A leucine on a helix of the target, a DUF2726 domain-containing protein from Enterobacteriaceae, sits amid valines and glutamines, beside a loop rich in glutamate. A 63-residue minibinder meets this site with two helices and an N-terminal loop. All structures and binding outcomes here are computed, with no affinity measurements behind them.

Target: MDEHDQQADINADADENAALDGLSEYFIKKNTILPKVLMDLYVRLSAVFSGQYIIAPQVLARDLVELELEDEPVAPVDVLQAQQYADEFVFDFVLSDAHTGELVLAMINEDAISAQPEGEFIIALFKRTHIPVFRYETLSGLDDNALAVNIAESIDDGRFS

Starting binder: WQTLPPDLTRAEKEMMLRTARDLIYRNARNRAAARPGSRPAQRLQRNVDYFKRVEALFEEALA

That leucine is Leu80. Residues named here belong to the target if numbered 62 or higher, and otherwise to the binder. Each variant is compared with the parent, the best design so far.

Phe58, on binder helix 2, rests against target Leu80. Is the F58Y variant predicted to bind more strongly?

Prediction: No, more weakly. Its placement is uncertain, and the added hydroxyl may suit this nonpolar spot poorly.

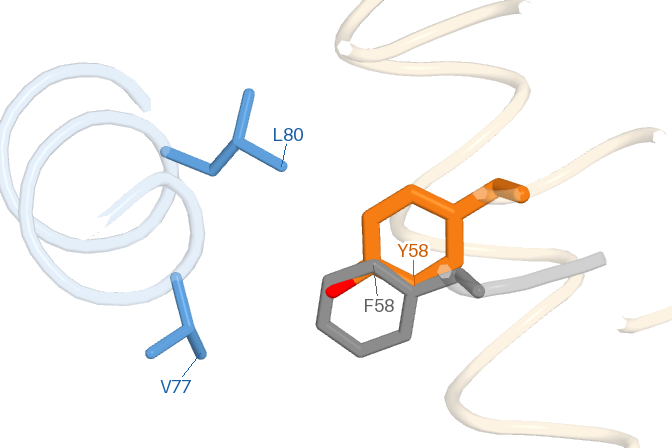
F58Y, with the old side chain gray, the new one orange, and target Val77 and Leu80 blue. Throughout, dashed lines are the polar contacts of just the one model drawn; the discussion ignores those that don't recur across predictions.

Val54, on helix 2, touches target Pro76 and Leu80. Claim: V54M and the parent are expected to bind about equally. True or false?

Prediction: False; the variant binds far worse. No reliable complex emerges, perhaps because methionine is too long for the space.

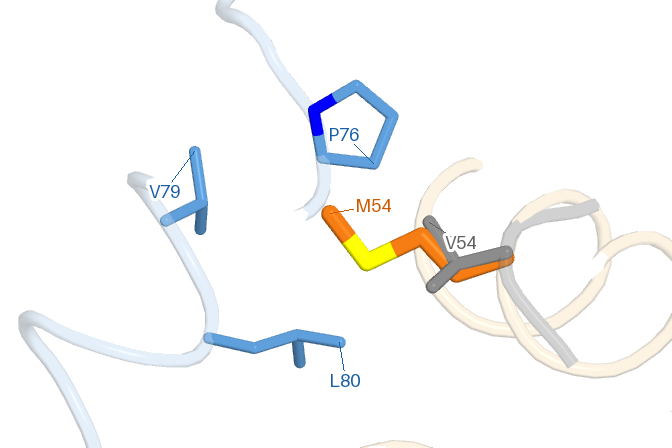
V54M beside target Pro76, Val79 and Leu80.

Phe51, on helix 2, nestles among target Leu67, Val79 and Leu80. Does modelled binding survive F51W intact?

Prediction: No, it weakens sharply. The binder cannot be placed with confidence; the larger ring probably crowds this hydrophobic patch.

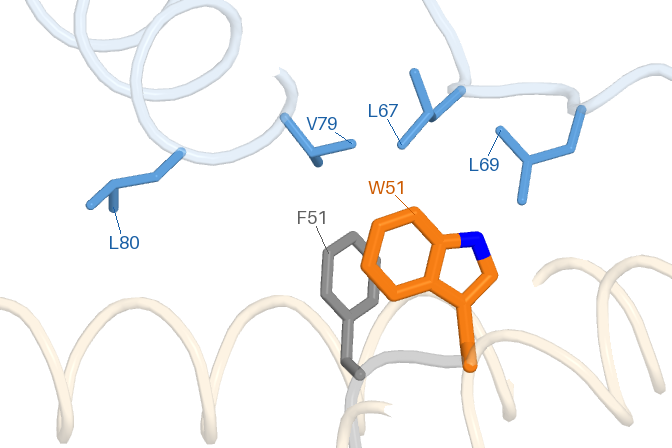
F51W among target Leu67, Leu69, Val79 and Leu80.

Trp1 touches target Pro76, while Thr19 on helix 1 meets Leu80 and hydrogen-bonds to Gln84. Tyr50 on helix 2 contacts Leu69 and Val79 and hydrogen-bonds to the Val74 backbone. Is W1V+T19H+Y50M a stronger predicted binder?

Prediction: No, a far weaker one, with no dependable binding mode. Lost hydrogen bonds may contribute, but no single mutation can be blamed.

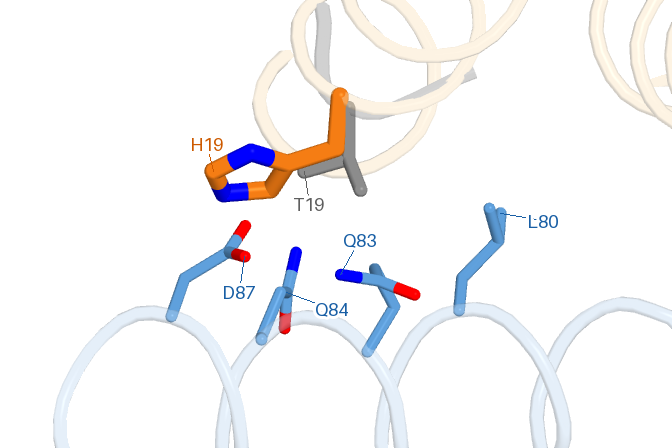
T19H laid onto the parent's pose, near target Leu80, Gln83, Gln84 and Asp87.

Met16, on helix 1, lies against target Val77 and Leu80. Claim: M16Y leaves computed binding about the same. True or false?

Prediction: False; the variant binds far better and becomes the parent. Tyr16 keeps both partners, and its broad ring probably covers them more fully. Elsewhere, Gln2 reaches Pro76 and Arg46 forms a salt bridge with Glu68.

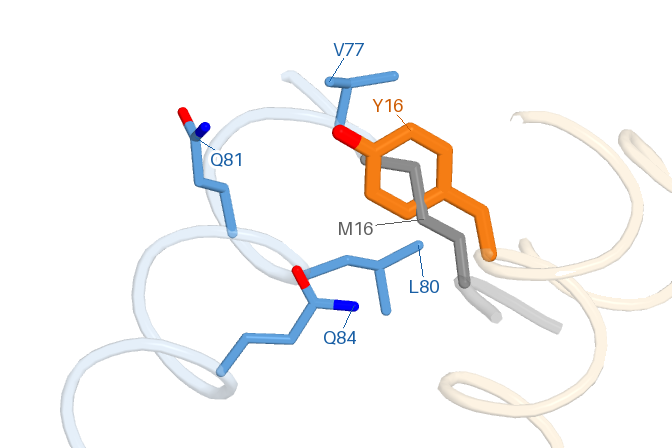
M16Y with target Val77, Leu80, Gln81 and Gln84.

Met15 on helix 1 grazes target Gln84, Thr19 contacts Leu80 and Gln84, and Phe51 occupies its hydrophobic patch. Does predicted binding survive M15A+T19S+F51Y intact?

Prediction: No, it falls steeply, and the arrangement becomes uncertain. Burying a hydroxyl at position 51 could be costly, though that mutation is not isolated.

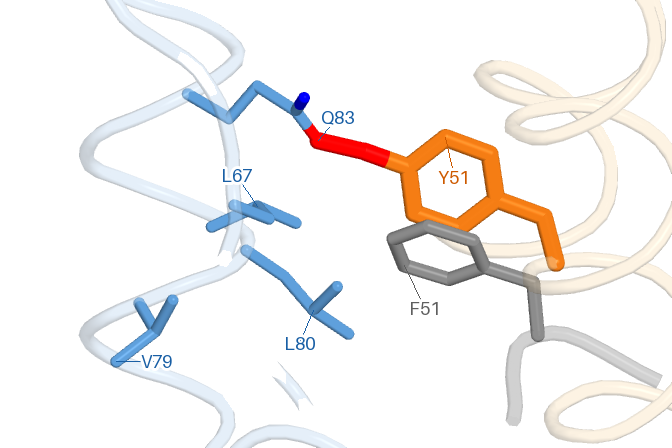
F51Y near target Leu67, Val79, Leu80 and Gln83.

Pro5 in the binder's loop touches target Val77, Arg26 on helix 1 pairs with Asp87 near Arg62, and Phe51 meets Leu67, Val79 and Leu80. Is P5M+R26W+F51E expected to bind more strongly?

Prediction: No, far more weakly. Without a trustworthy structure, the loss of both a salt bridge and aromatic packing is only a plausible explanation.

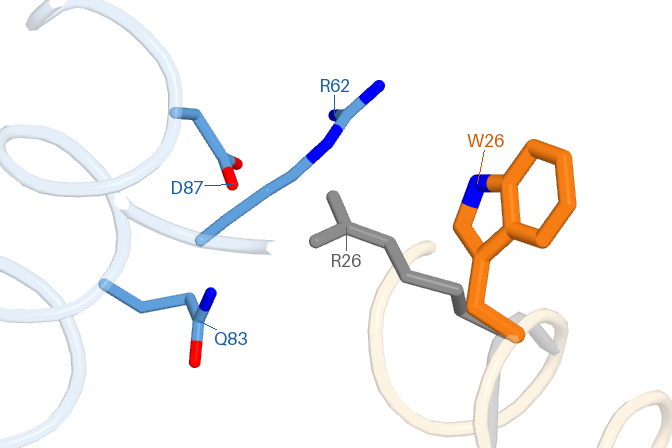
R26W overlaid on the parent's pose, with target Arg62, Gln83 and Asp87.

Tyr16 covers target Val77 and Leu80. Claim: Y16V matches the parent in predicted binding. True or false?

Prediction: False; it binds far worse and has no clear placement. Since tyrosine also outperforms methionine, short valine probably covers too little of this surface.

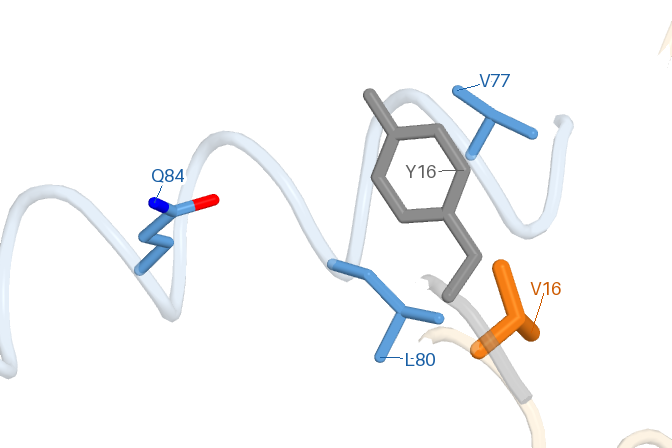
Y16V facing target Val77, Leu80 and Gln84.

Phe51 links Leu67 in the target's loop with Val79 and Leu80 on its helix. Does computed binding withstand F51E alone?

Prediction: No, it weakens greatly, leaving the complex poorly defined. A carboxylate would likely shed water here without finding a compensating partner.

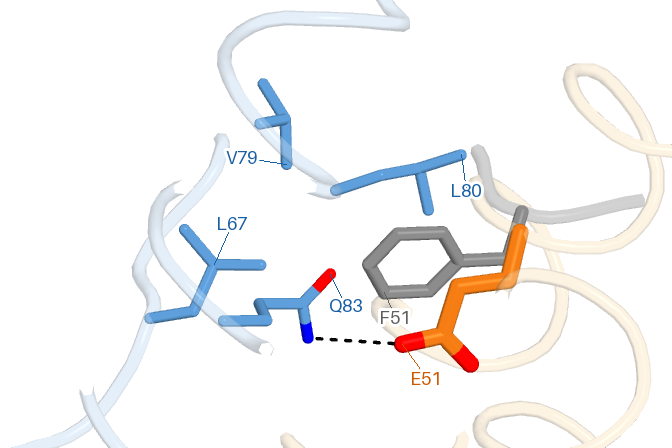
F51E beside target Leu67, Val79, Leu80 and Gln83.

Met15 only brushes target Gln84. Is M15T a stronger binder in the model?

Prediction: No, a weaker one. Thr15 still brushes Gln84, while Trp1 picks up Pro76 and Tyr16 reaches Gln84. These contacts do not explain the decline; threonine's lower helix propensity might.

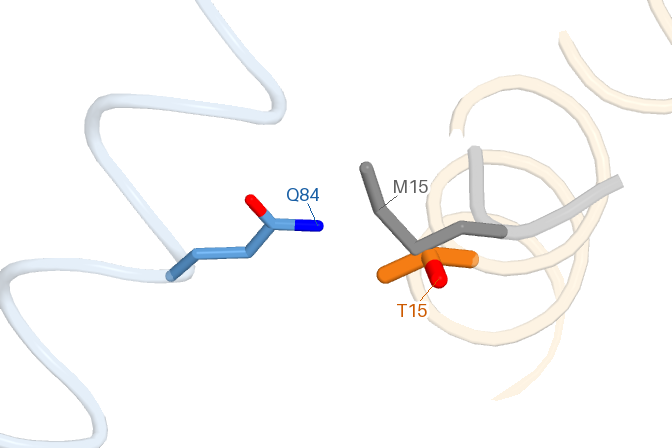
M15T next to target Gln84.

Phe58 leans on target Leu80. Claim: F58A and the parent have about equal predicted affinity. True or false?

Prediction: False; the variant binds far worse, with no convincing docked structure. Tyrosine also falls short here, suggesting a need for nonpolar bulk, either against the target or within the binder's fold.

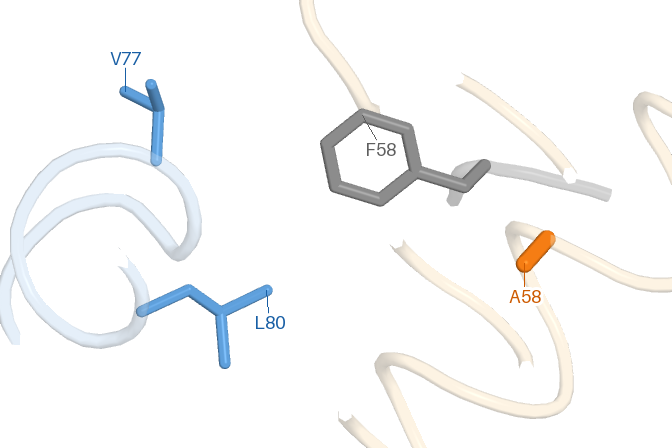
F58A near target Val77 and Leu80.

Arg46, on helix 2, forms a salt bridge with target Glu68. Does modelled binding survive R46Y intact?

Prediction: Yes, about unchanged, and the parent stays. Tyr46 lies against Leu69 and Glu70, Trp1 gains Pro76, and Phe51 gains Leu69. The new packing may offset the lost charge pair.

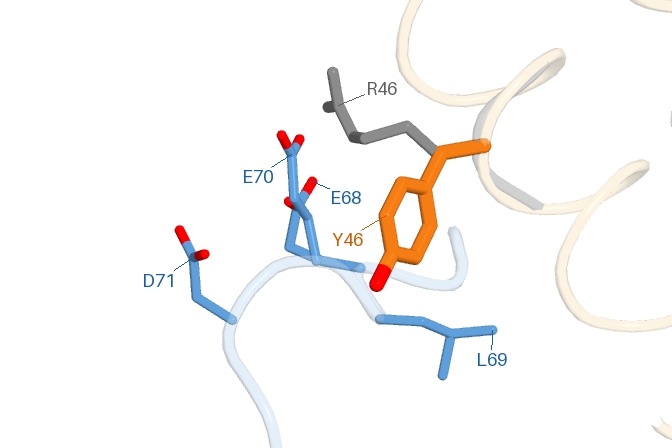
R46Y along target Glu68, Leu69, Glu70 and Asp71.

Arg26 pairs with target Asp87 but sits near positively charged Arg62. Is R26M predicted to bind more strongly?

Prediction: No, far more weakly. Met26 finds no lasting partner and Tyr50 loses Val79, although Met15, Tyr16 and Phe51 gain contacts. The salt bridge seems to outweigh any repulsion from Arg62.

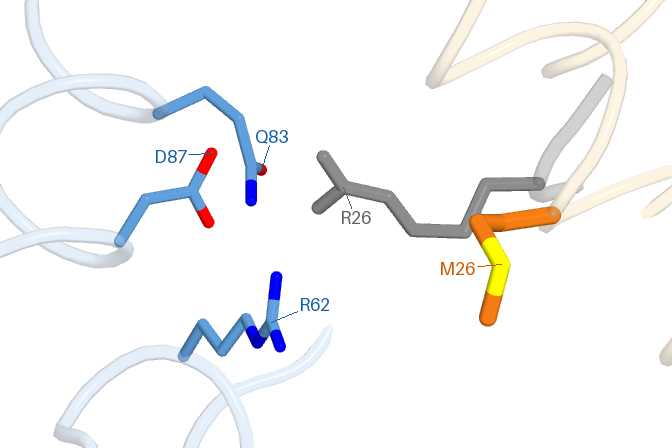
R26M with target Arg62, Gln83 and Asp87.

Gln2 touches target Val74, Ala75 and Pro76, and Arg26 pairs with Asp87. Asn47 on helix 2 touches Leu67 and hydrogen-bonds to its backbone. Claim: Q2N+R26H+N47Y is expected to bind about as well as the parent. True or false?

Prediction: False; it binds far worse. Tyr47 contacts Leu67 through Leu69 and hydrogen-bonds to both leucines' backbones, but Asn2 and His26 disengage and Arg46 loses Glu68. The missing salt bridges may dominate, though the mutations' effects cannot be separated.

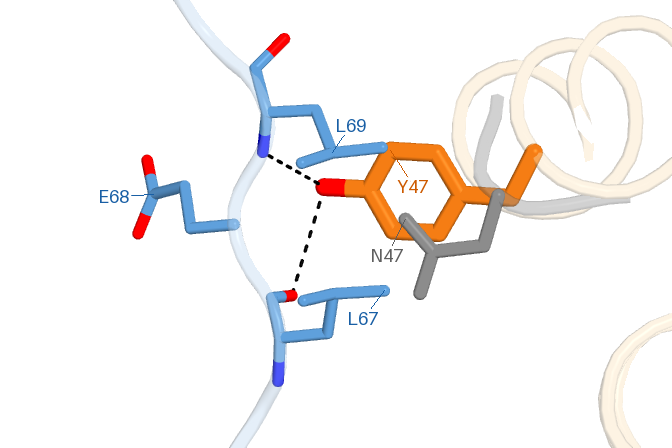
N47Y beside target Leu67, Glu68 and Leu69.

Arg26 offers a positive charge to target Asp87. Does predicted binding survive R26W on its own?

Prediction: No, it weakens. Trp26 makes no stable contact, and Tyr50 shifts from Val74 and Val79 toward Glu72 and Pro73. The lost salt bridge is again a likely cause; why tryptophan costs less than methionine is unclear.

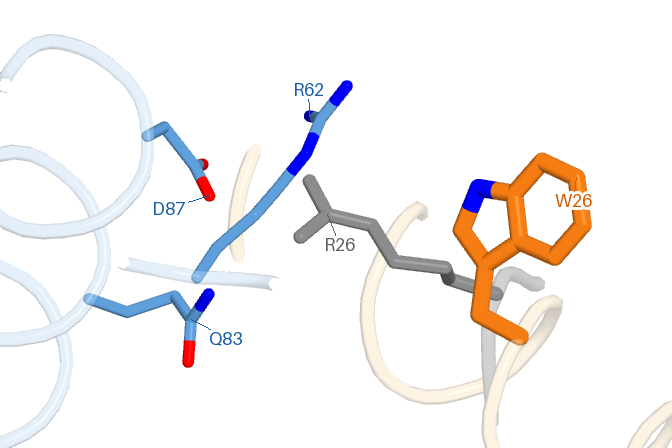
R26W near target Arg62, Gln83 and Asp87.

Trp1, at the tip of the binder's loop, has no persistent target contact in this parent. Is W1G a stronger predicted binder?

Prediction: Yes, stronger, and it becomes the parent. Gly1 merely skims Val74, but Thr3 gains a backbone-to-backbone hydrogen bond with that residue. Tyr50 gives up its own bond to Val74 and touches Pro73. Removing the bulky ring may let the two loops draw together.

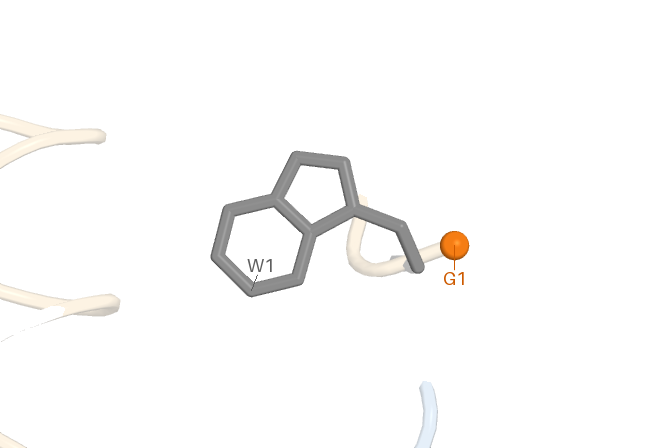
W1G, with no target residue close enough to be drawn.

Gln2 touches target Pro76, Thr19 meets Leu80 and hydrogen-bonds to Gln84, and Leu44 on helix 2 has no regular target partner. Claim: Q2L+T19M+L44Y leaves computed binding about equal. True or false?

Prediction: False; the variant binds better and becomes the parent. Leu2 contacts Val74 and Pro76, Met19 meets Leu80 and Gln84 without the hydrogen bond, and Tyr44 touches and hydrogen-bonds to Glu66. Thr3 and Tyr50 gain hydrogen bonds to the target's backbone, while Phe58 leaves Leu80. Broader coverage of the target's loop may help, but credit belongs to the set.

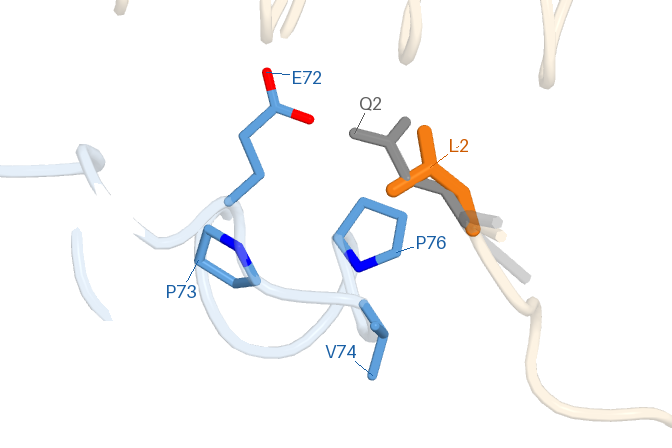
Q2L with target Glu72, Pro73, Val74 and Pro76.

Leu2 covers target Val74 and Pro76, and Met19 meets Leu80 and Gln84. Tyr50 contacts Leu69, Glu72 and Pro73, hydrogen-bonding to the proline's backbone. Does modelled binding survive L2R+M19V+Y50E intact?

Prediction: No, it drops sharply, and no credible complex results. Lost packing and a new negative charge beside the acidic loop could both contribute.

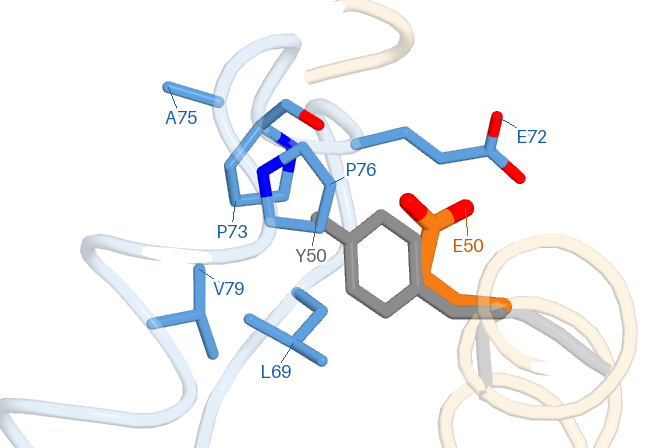
Y50E laid onto the parent's pose, near target Leu69, Glu72, Pro73 and Val79.

Leu23, on helix 1, rests against target Gln83. Is L23F expected to bind more strongly?

Prediction: No, more weakly. Phe23 reaches Leu80 as well as Gln83, but Thr3 and Tyr50 each lose a hydrogen bond to the target's backbone, and Asn47 loses Leu69. The larger ring may nudge the binder away from the target's loop.

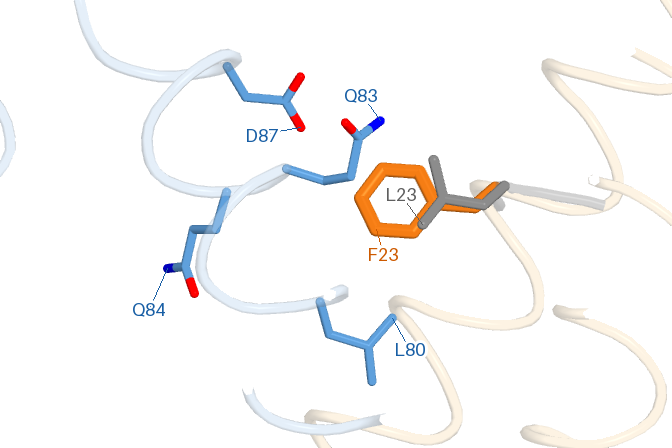
L23F among target Leu80, Gln83, Gln84 and Asp87.

The highest-ranked design carries W1G+Q2L+M16Y+T19M+L44Y and is predicted to bind far better than the start.

Final binder: GLTLPPDLTRAEKEMYLRMARDLIYRNARNRAAARPGSRPAQRYQRNVDYFKRVEALFEEALA

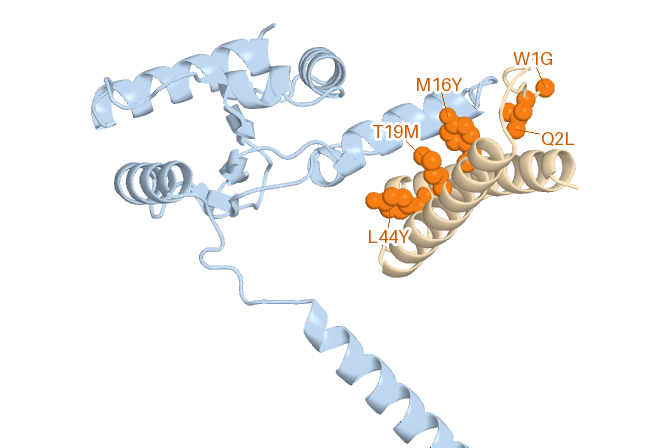
The final complex, with the target pale blue, the binder pale orange, and side chains that differ from the start as orange spheres.

The predictions favor closely fitted hydrophobic side chains around target Pro76, Val77, Val79 and Leu80: tyrosine at binder position 16, phenylalanine at 51 and compact valine at 54. Phenylalanine is also preferred at 58, although it lacks a target contact in the final complex. Nearby, they favor leucine at 23 and arginine at 26, facing Asp87.

Along the target's acidic loop, the favored design uses Arg43, Arg46 and Arg53 for salt bridges, though tyrosine serves about equally at 46, and Thr3, Asn47 and Tyr50 for hydrogen bonds to the backbone. Glycine is preferred to tryptophan at position 1, and Leu2, Met19 and Tyr44 are supported as a group. The predictions argue against extra bulk at 23, 51 or 54, small side chains at 16 or 58, a hydroxyl at 58, threonine at 15, negative charge at 51, and giving up the salt bridge at 26.